User: The target is a DUF968 domain-containing protein from Enterobacteriaceae, possibly just one domain of it. Its sequence is: KTVVSIAVDPESPESFMRRPKRCRWVNEKYTRWVKTQPCACCGKPADDPHHLIGHGQGGMGTKSHDIFTLPLCREHHNELHADPLAFEKKYGSQIELIFRFLDHAFATGVLG

The starting binder is a nanobody, numbered sequentially along its chain: EVQLVESGGGLVQAGGSLRLSCVASGITIKNVPMAWYRQPPGNERDWVATIGIGTTDYADSVKGRFTVSRDNAKNTLYLQMNSLEPEDTATYYCWDTGYLIWGQGTLVTVSS

Backbone model:
Amino acid sequence: KTVVSIAVDPESPESFMRRPKRCRWVNEKYTRWVKTQPCACCGKPADDPHHLIGHGQGGMGTKSHDIFTLPLCREHHNELHADPLAFEKKYGSQIELIFRFLDHAFATGVLG
Amino acid sequence: EVQLVESGGGLVQAGGSLRLSCVASGITIKNVPMAWYRQPPGNERDWVATIGIGTTDYADSVKGRFTVSRDNAKNTLYLQMNSLEPEDTATYYCWDTGYLIWGQGTLVTVSS
Repeated sequence: KTVVSIAVDPESPESFMRRPKRCRWVNEKYTRWVKTQPCACCGKPADDPHHLIGHGQGGMGTKSHDIFTLPLCREHHNELHADPLAFEKKYGSQIELIFRFLDHAFATGVLG
Repeated sequence: EVQLVESGGGLVQAGGSLRLSCVASGITIKNVPMAWYRQPPGNERDWVATIGIGTTDYADSVKGRFTVSRDNAKNTLYLQMNSLEPEDTATYYCWDTGYLIWGQGTLVTVSS
């Protein structure tokens, strides 16, 4: 059974900086587990985990945090990247989908 | 309360047939993508079949032998399994894409 803990460090060195650098949370154990889950749109096997795009996340060659990922099959993954606005009108926002998926991850004990 | 309950598993001889049921309560499955997965003993959970809106799809290993269907009036998903082989031995789970939940599973054992 996969279990992923979230680290808490209130004494991080960046906590006192005037303009702290944005640190991406990376957890390969979590994203490997995400890849094993059914596509959030159709229930077929997922492809590589989809990282949240837009909504103030990503850009300039960066990915969002690994906690903000969804299992999507190749077809729905491609559909999302081709037209994020159309995708979100059809299936719901990426934020809503990720919230539901995180709830699933906590409910099954993967996150804790 | 949202629940998926599988039934219909059991011991069957190779070449035989079984029909699995997945009864949903607390949600409607009409127009919701649903899937069957299976977990062979000691192995990972593998995709078997998906039913969408007017579409079905199957893993290569079961295509032509298994049929997924649903009865909206009974709020029930089915998996008809024909020409069963010992490698079909597994616990079978249904998956609901709307609520991102698994059922409890039903064991199918195929003897030679």

Where does it sit?

Reply: It covers the target's loop from Q37 to P45 and a neighboring helical surface around R100, F101 and H104. All structures and binding effects here are computed, and only experiments could confirm them.

User: Call the best design so far the template, with every mutation made on the binder. What does T97->M in CDR3 do?

Reply: It comes out far behind in the prediction. Binder T97 rests against the target's A40 and C41, whereas the mutant has no reliable modelled placement. Methionine may be too long to fit beside that loop.

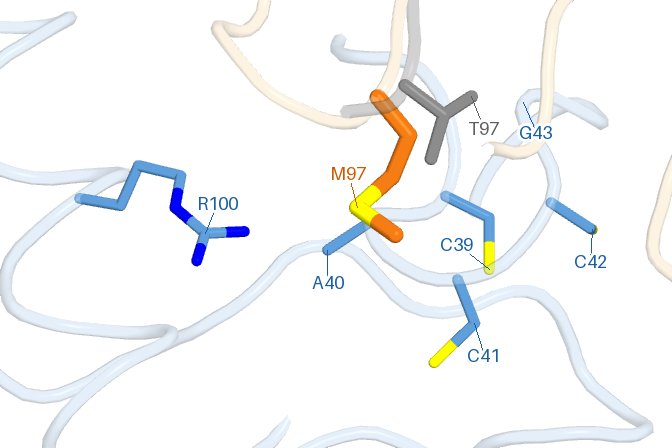
T97->M beside target A40, C41 and C42, with the old side chain gray, the new one orange and target residues blue. Throughout, dashed lines are the polar contacts of just the one model drawn; the discussion ignores those that don't recur across predictions.

User: What about Y99->R, also in CDR3?

Reply: Predicted binding is improved, and this mutant becomes the template. The tyrosine only grazes target R100, and the arginine makes no lasting contact, so direct interactions do not explain the gain.

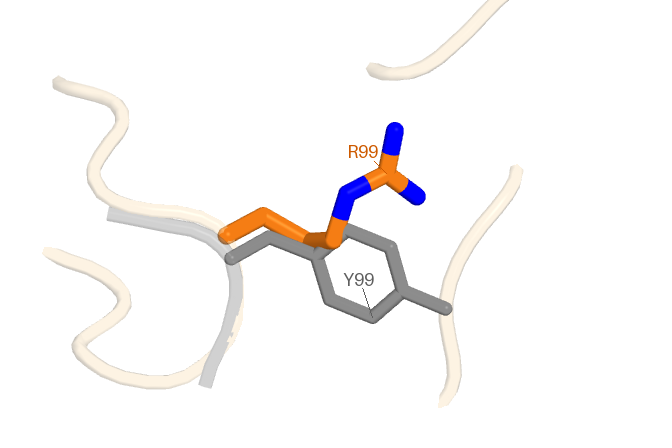
Y99->R, with no target residue near enough to be drawn.

User: And its neighbor, L100->I?

Reply: This is expected to hurt greatly. The leucine lies against target R100, F101 and H104, with a backbone hydrogen bond to H104. Isoleucine keeps that bond but loses F101, while binder W95 leaves H104 and touches G43. Branching nearer the backbone probably suits this surface less well.

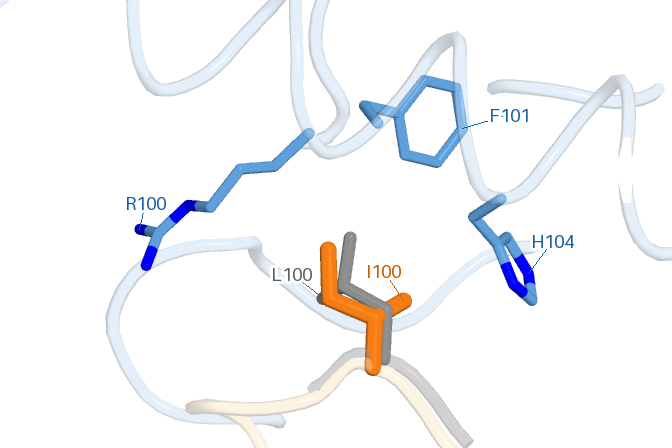
L100->I with target R100, F101 and H104.

User: How does W95->S in CDR3 fare?

Reply: Predicted binding is sharply reduced. The tryptophan spans target P38 and H104, linking the loop to the helix. With serine, the complex cannot be modelled confidently, presumably because so small a side chain cannot replace the broad ring.

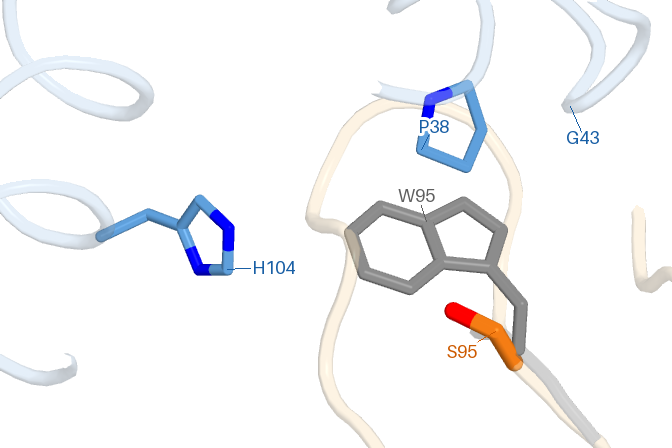
W95->S laid onto the template's pose, with target P38, G43 and H104.

User: What happens with T97->Q?

Reply: It comes out well behind in the prediction. Glutamine still touches target C41 and trades packing on A40 for a hydrogen bond to its backbone. However, binder T50 loses target K44, and W95 slips from H104 toward G43. The longer side chain seems to unsettle the surrounding fit.

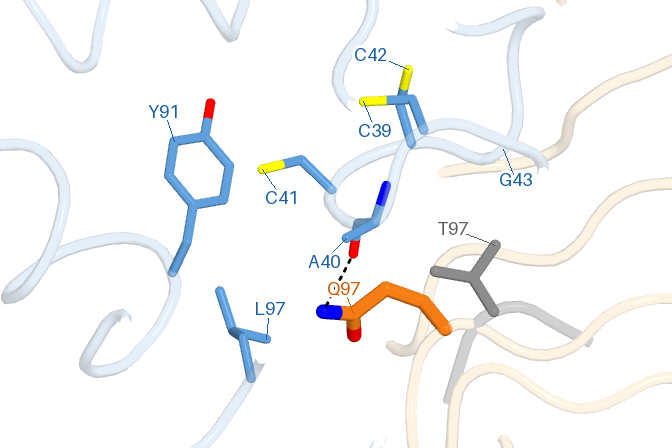
T97->Q with target A40, C41, C42 and G43.

User: And P33->N in CDR1?

Reply: Predicted binding is greatly reduced. Proline sits against target C42, and asparagine keeps that contact while adding a hydrogen bond to the C41 backbone. The contacts therefore do not account for the loss, though proline's rigidity may help shape CDR1.

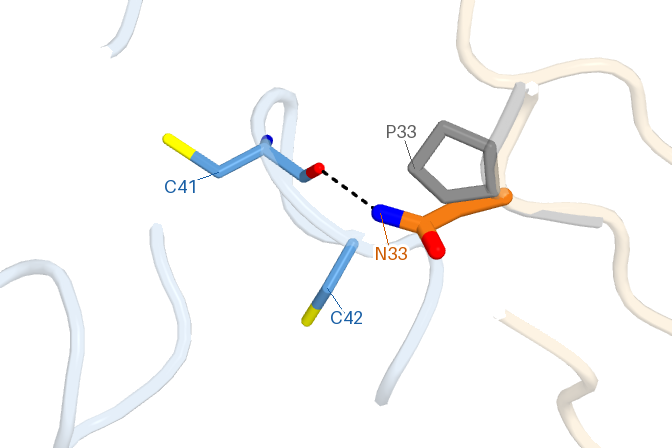
P33->N with target C41 and C42.

User: What about the pair P33->Y/L100->K?

Reply: Together they are expected to hurt badly. The template's proline meets target C42 and its leucine meets the helix, but the mutant finds no dependable position. Either the added bulk or the added charge could be responsible.

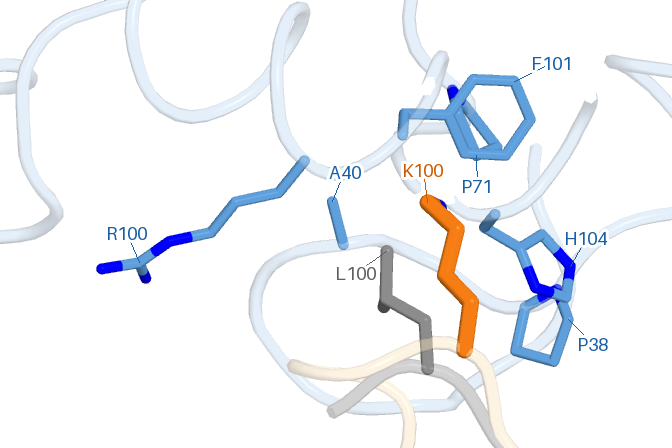
The pair's L100->K laid onto the template's pose, with target R100, F101 and H104.

User: What does D57->N in CDR2 do?

Reply: The mutant falls far behind in the prediction. The aspartate forms a salt bridge with target K44, and without it no convincing complex emerges. Asparagine is similar in size but neutral, which suggests that the negative charge is what matters.

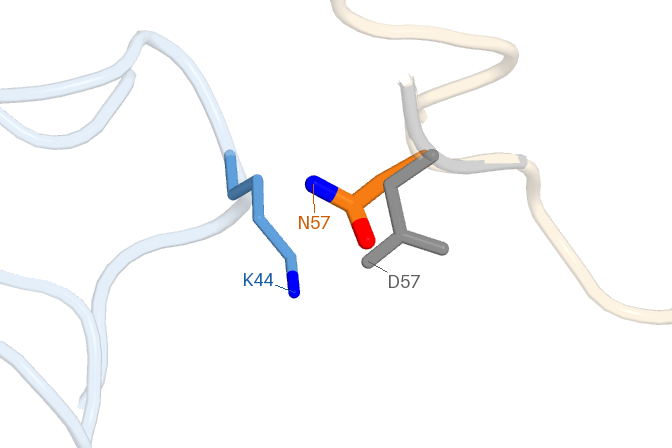
D57->N laid onto the template's pose, with target K44.

User: How about T97->W?

Reply: Predicted binding is much reduced. Tryptophan keeps threonine's contacts with target A40 and C41, hydrogen-bonds to the A40 backbone and reaches target L97 and R100. Binder P33 and T50 also gain loop contacts, but W95 loses H104. Extra contact apparently does not compensate for a disturbed fit.

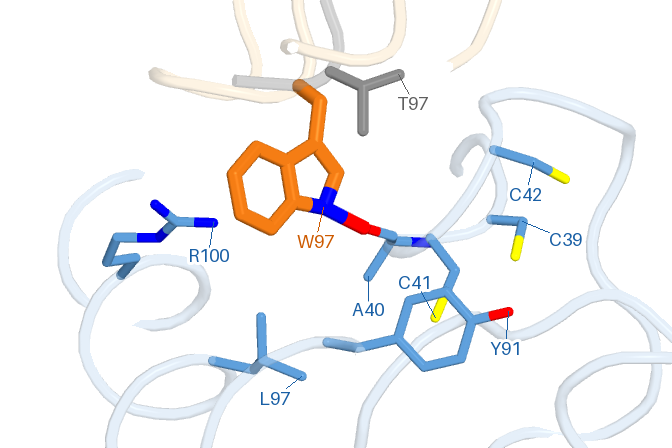
T97->W with target A40, C41, L97 and R100.

User: And L100->K alone?

Reply: It is expected to hurt severely. Leucine's packing against the target helix gives way to an uncertain placement. A positive charge is probably unwelcome beside target R100 and the nonpolar F101. This mutation could explain the earlier pair's result, leaving the effect of P33->Y unknown.

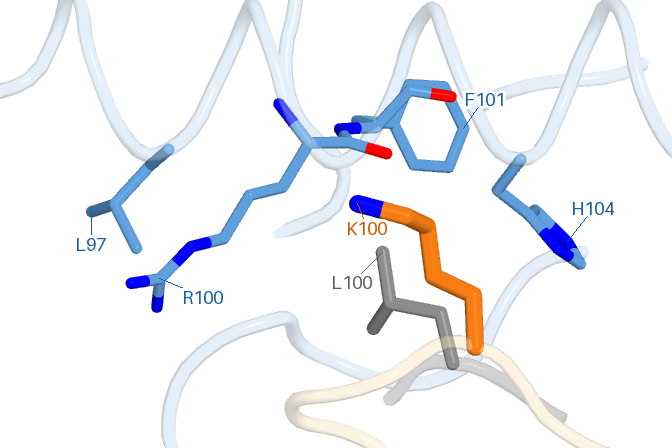
L100->K laid onto the template's pose, with target L97, R100, F101 and H104.

User: What does L100->W do there?

Reply: It comes out far behind in the prediction. Tryptophan keeps target F101, H104 and the backbone hydrogen bond, but leaves R100 and reaches P38, A40 and P71. Meanwhile, binder W95 loses H104, and T97 loses A40 and C41. The double ring appears to crowd its neighbors.

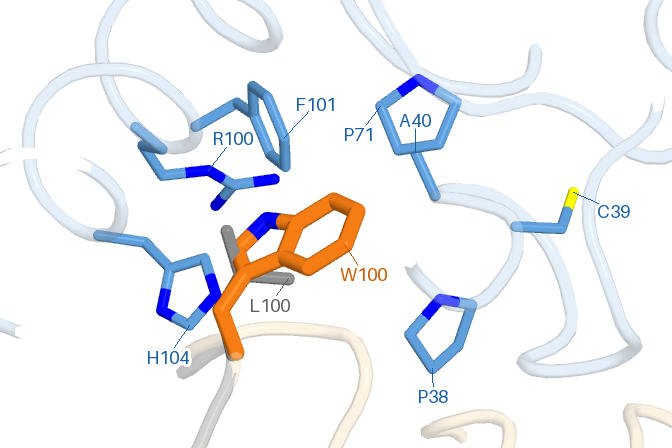
L100->W with target P38, A40, P71, F101 and H104.

User: How does A35->I/W95->S fare?

Reply: Predicted binding is heavily reduced. In the template, A35 of CDR1 brushes target G43 and W95 bridges P38 and H104, while the mutant has no reliable placement. W95->S does this alone, so we learn only that isoleucine does not rescue it.

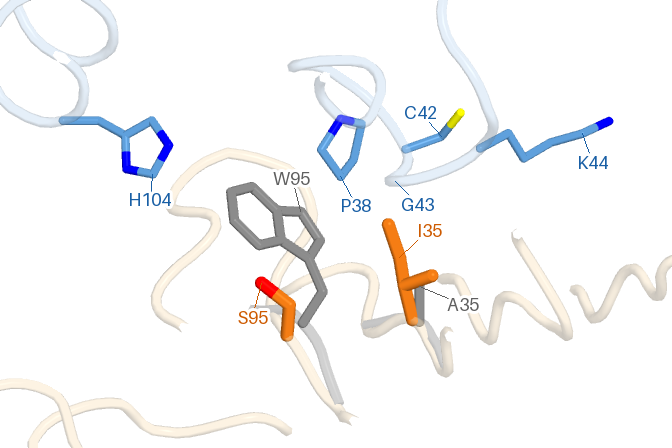
A35->I/W95->S laid onto the template's pose, with target P38, G43 and H104.

User: And T50->W/W95->S?

Reply: This pair is expected to hurt greatly too. T50 in CDR2 normally leans on target K44, but the mutant's position is again uncertain. A tryptophan there evidently does not make up for removing W95, and its own effect remains unknown.

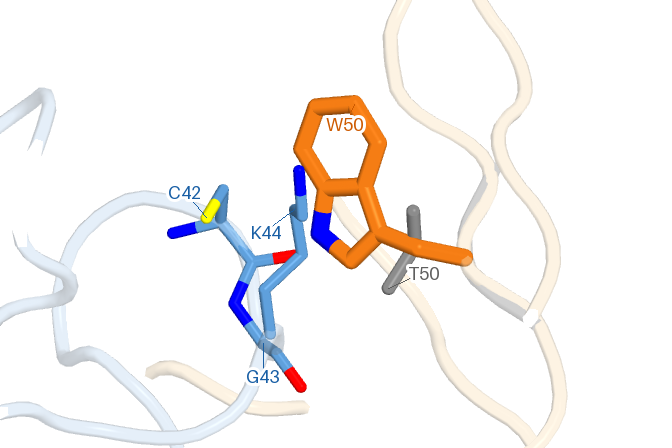
The pair's T50->W laid onto the template's pose, with target C42, G43 and K44.

User: What about G98->K in CDR3?

Reply: It comes out ahead in the prediction and becomes the template, alongside Y99->R. The glycine has no persistent contact in the previous template, and lysine only skims target R100. Binder T50 and T97 shift onto C42, away from K44 and from A40 and C41, respectively. Replacing a flexible glycine may steady CDR3, but the contacts give no clear explanation.

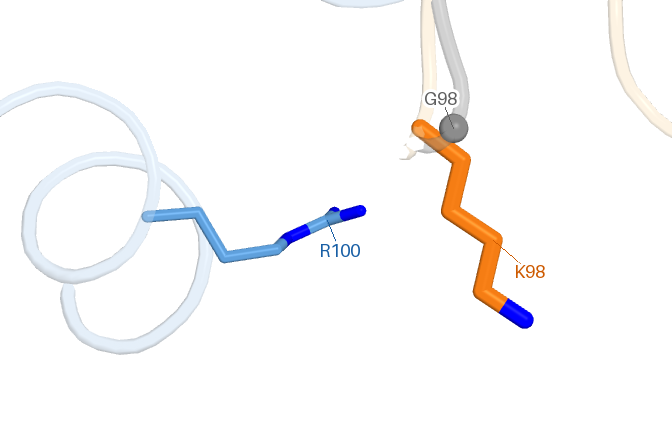
G98->K with target R100.

User: What happens with T97->V/K98->N?

Reply: Predicted binding is essentially unchanged, so the template stays. Where threonine touches target C42, valine lies along A40 through G43. Asparagine grazes R100, as lysine does, and also A40, while binder P33 and A35 lose their loop contacts. Valine's threonine-like shape may be why it is tolerated, although the mutations could offset each other.

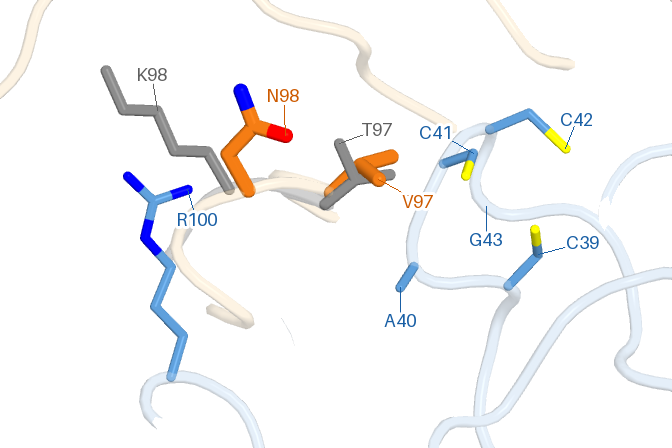
T97->V/K98->N with target A40, C41, C42, G43 and R100.

User: And A35->S/L100->F?

Reply: Predicted binding is improved, and both mutations join the template. Serine turns alanine's packing on target G43 into a hydrogen bond to its backbone. Phenylalanine keeps leucine's contacts and adds target A40 and L97, plausibly filling the space without tryptophan's crowding. Binder T50 returns from C42 to K44, D57 packs against K44, and T97 regains A40. Neither mutation appears alone, so the credit cannot be divided.

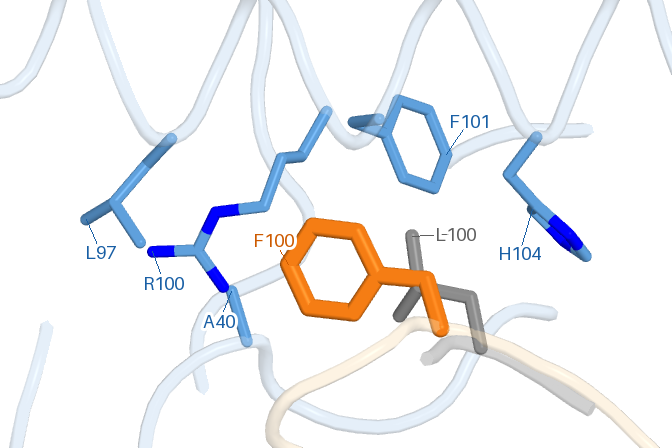
The pair's L100->F with target A40, L97, R100, F101 and H104.

User: What does T50->Y/T97->K do?

Reply: The mutant lands far behind in the prediction. The template's T50 touches target K44, and its T97 follows A40 through G43, hydrogen-bonding to the G43 backbone. With both enlarged, no trustworthy arrangement appears. Lysine fits the pattern of long side chains faring poorly at binder position 97, but tyrosine may contribute.

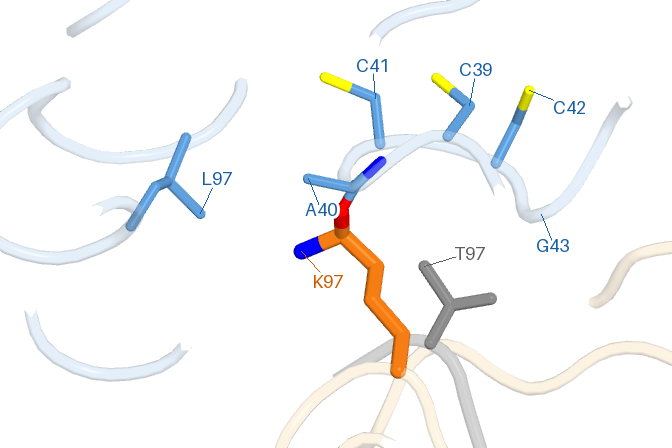
The pair's T97->K laid onto the template's pose, with target A40, C41, C42 and G43.

User: How about S35->R/F100->Y?

Reply: It is expected to hurt considerably. The template has serine's hydrogen bond to target G43 and phenylalanine's broad packing on the helix, while the mutant cannot be placed confidently. Arginine may be too large beside the loop, or tyrosine's hydroxyl may be awkward to bury, but the effects are not separated.

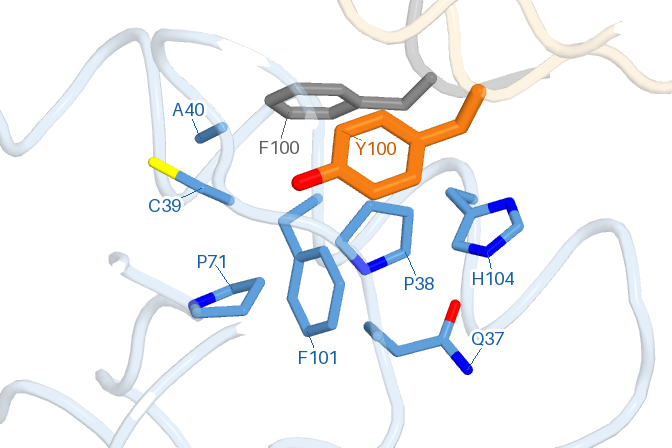
The pair's F100->Y laid onto the template's pose, with target P38, A40, F101 and H104.

User: Which design is best overall?

Reply: The one carrying A35->S/G98->K/Y99->R/L100->F comes out far ahead of the start in the prediction, with a confidently modelled interface. Its sequence is: EVQLVESGGGLVQAGGSLRLSCVASGITIKNVPMSWYRQPPGNERDWVATIGIGTTDYADSVKGRFTVSRDNAKNTLYLQMNSLEPEDTATYYCWDTKRFIWGQGTLVTVSS

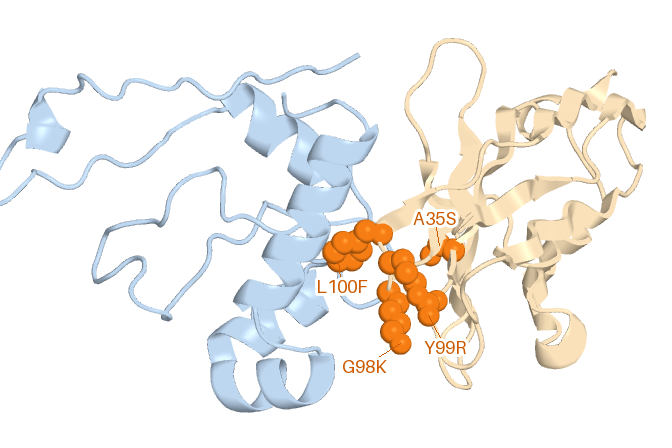
The whole final complex, with the target pale blue, the binder pale orange and the changed side chains as orange spheres.

User: So what does this target want from a binder?

Reply: The predictions favor a binder that grips both loop and helix. On the binder, that means a broad aromatic W95 bridging target P38 and H104, a negative D57 facing K44, and a nonpolar residue at position 100 reaching F101. The best design has phenylalanine there, together with a small hydrogen-bonding S35 against target G43.

Along the target loop, they favor keeping binder P33 and a compact side chain such as threonine or perhaps valine at position 97. Binder Y37, W47, T50 and W102 supply further packing, though none is varied alone. Binder K98 and R99 are favored for less clear reasons, with K98's backbone hydrogen-bonding to target R100 in the final model.

The predictions argue against shrinking binder W95, neutralizing D57, placing long or bulky residues at position 97, or using isoleucine, lysine or tryptophan at position 100. New contacts are not enough, and mutants that pull W95 off target H104 consistently come out far behind.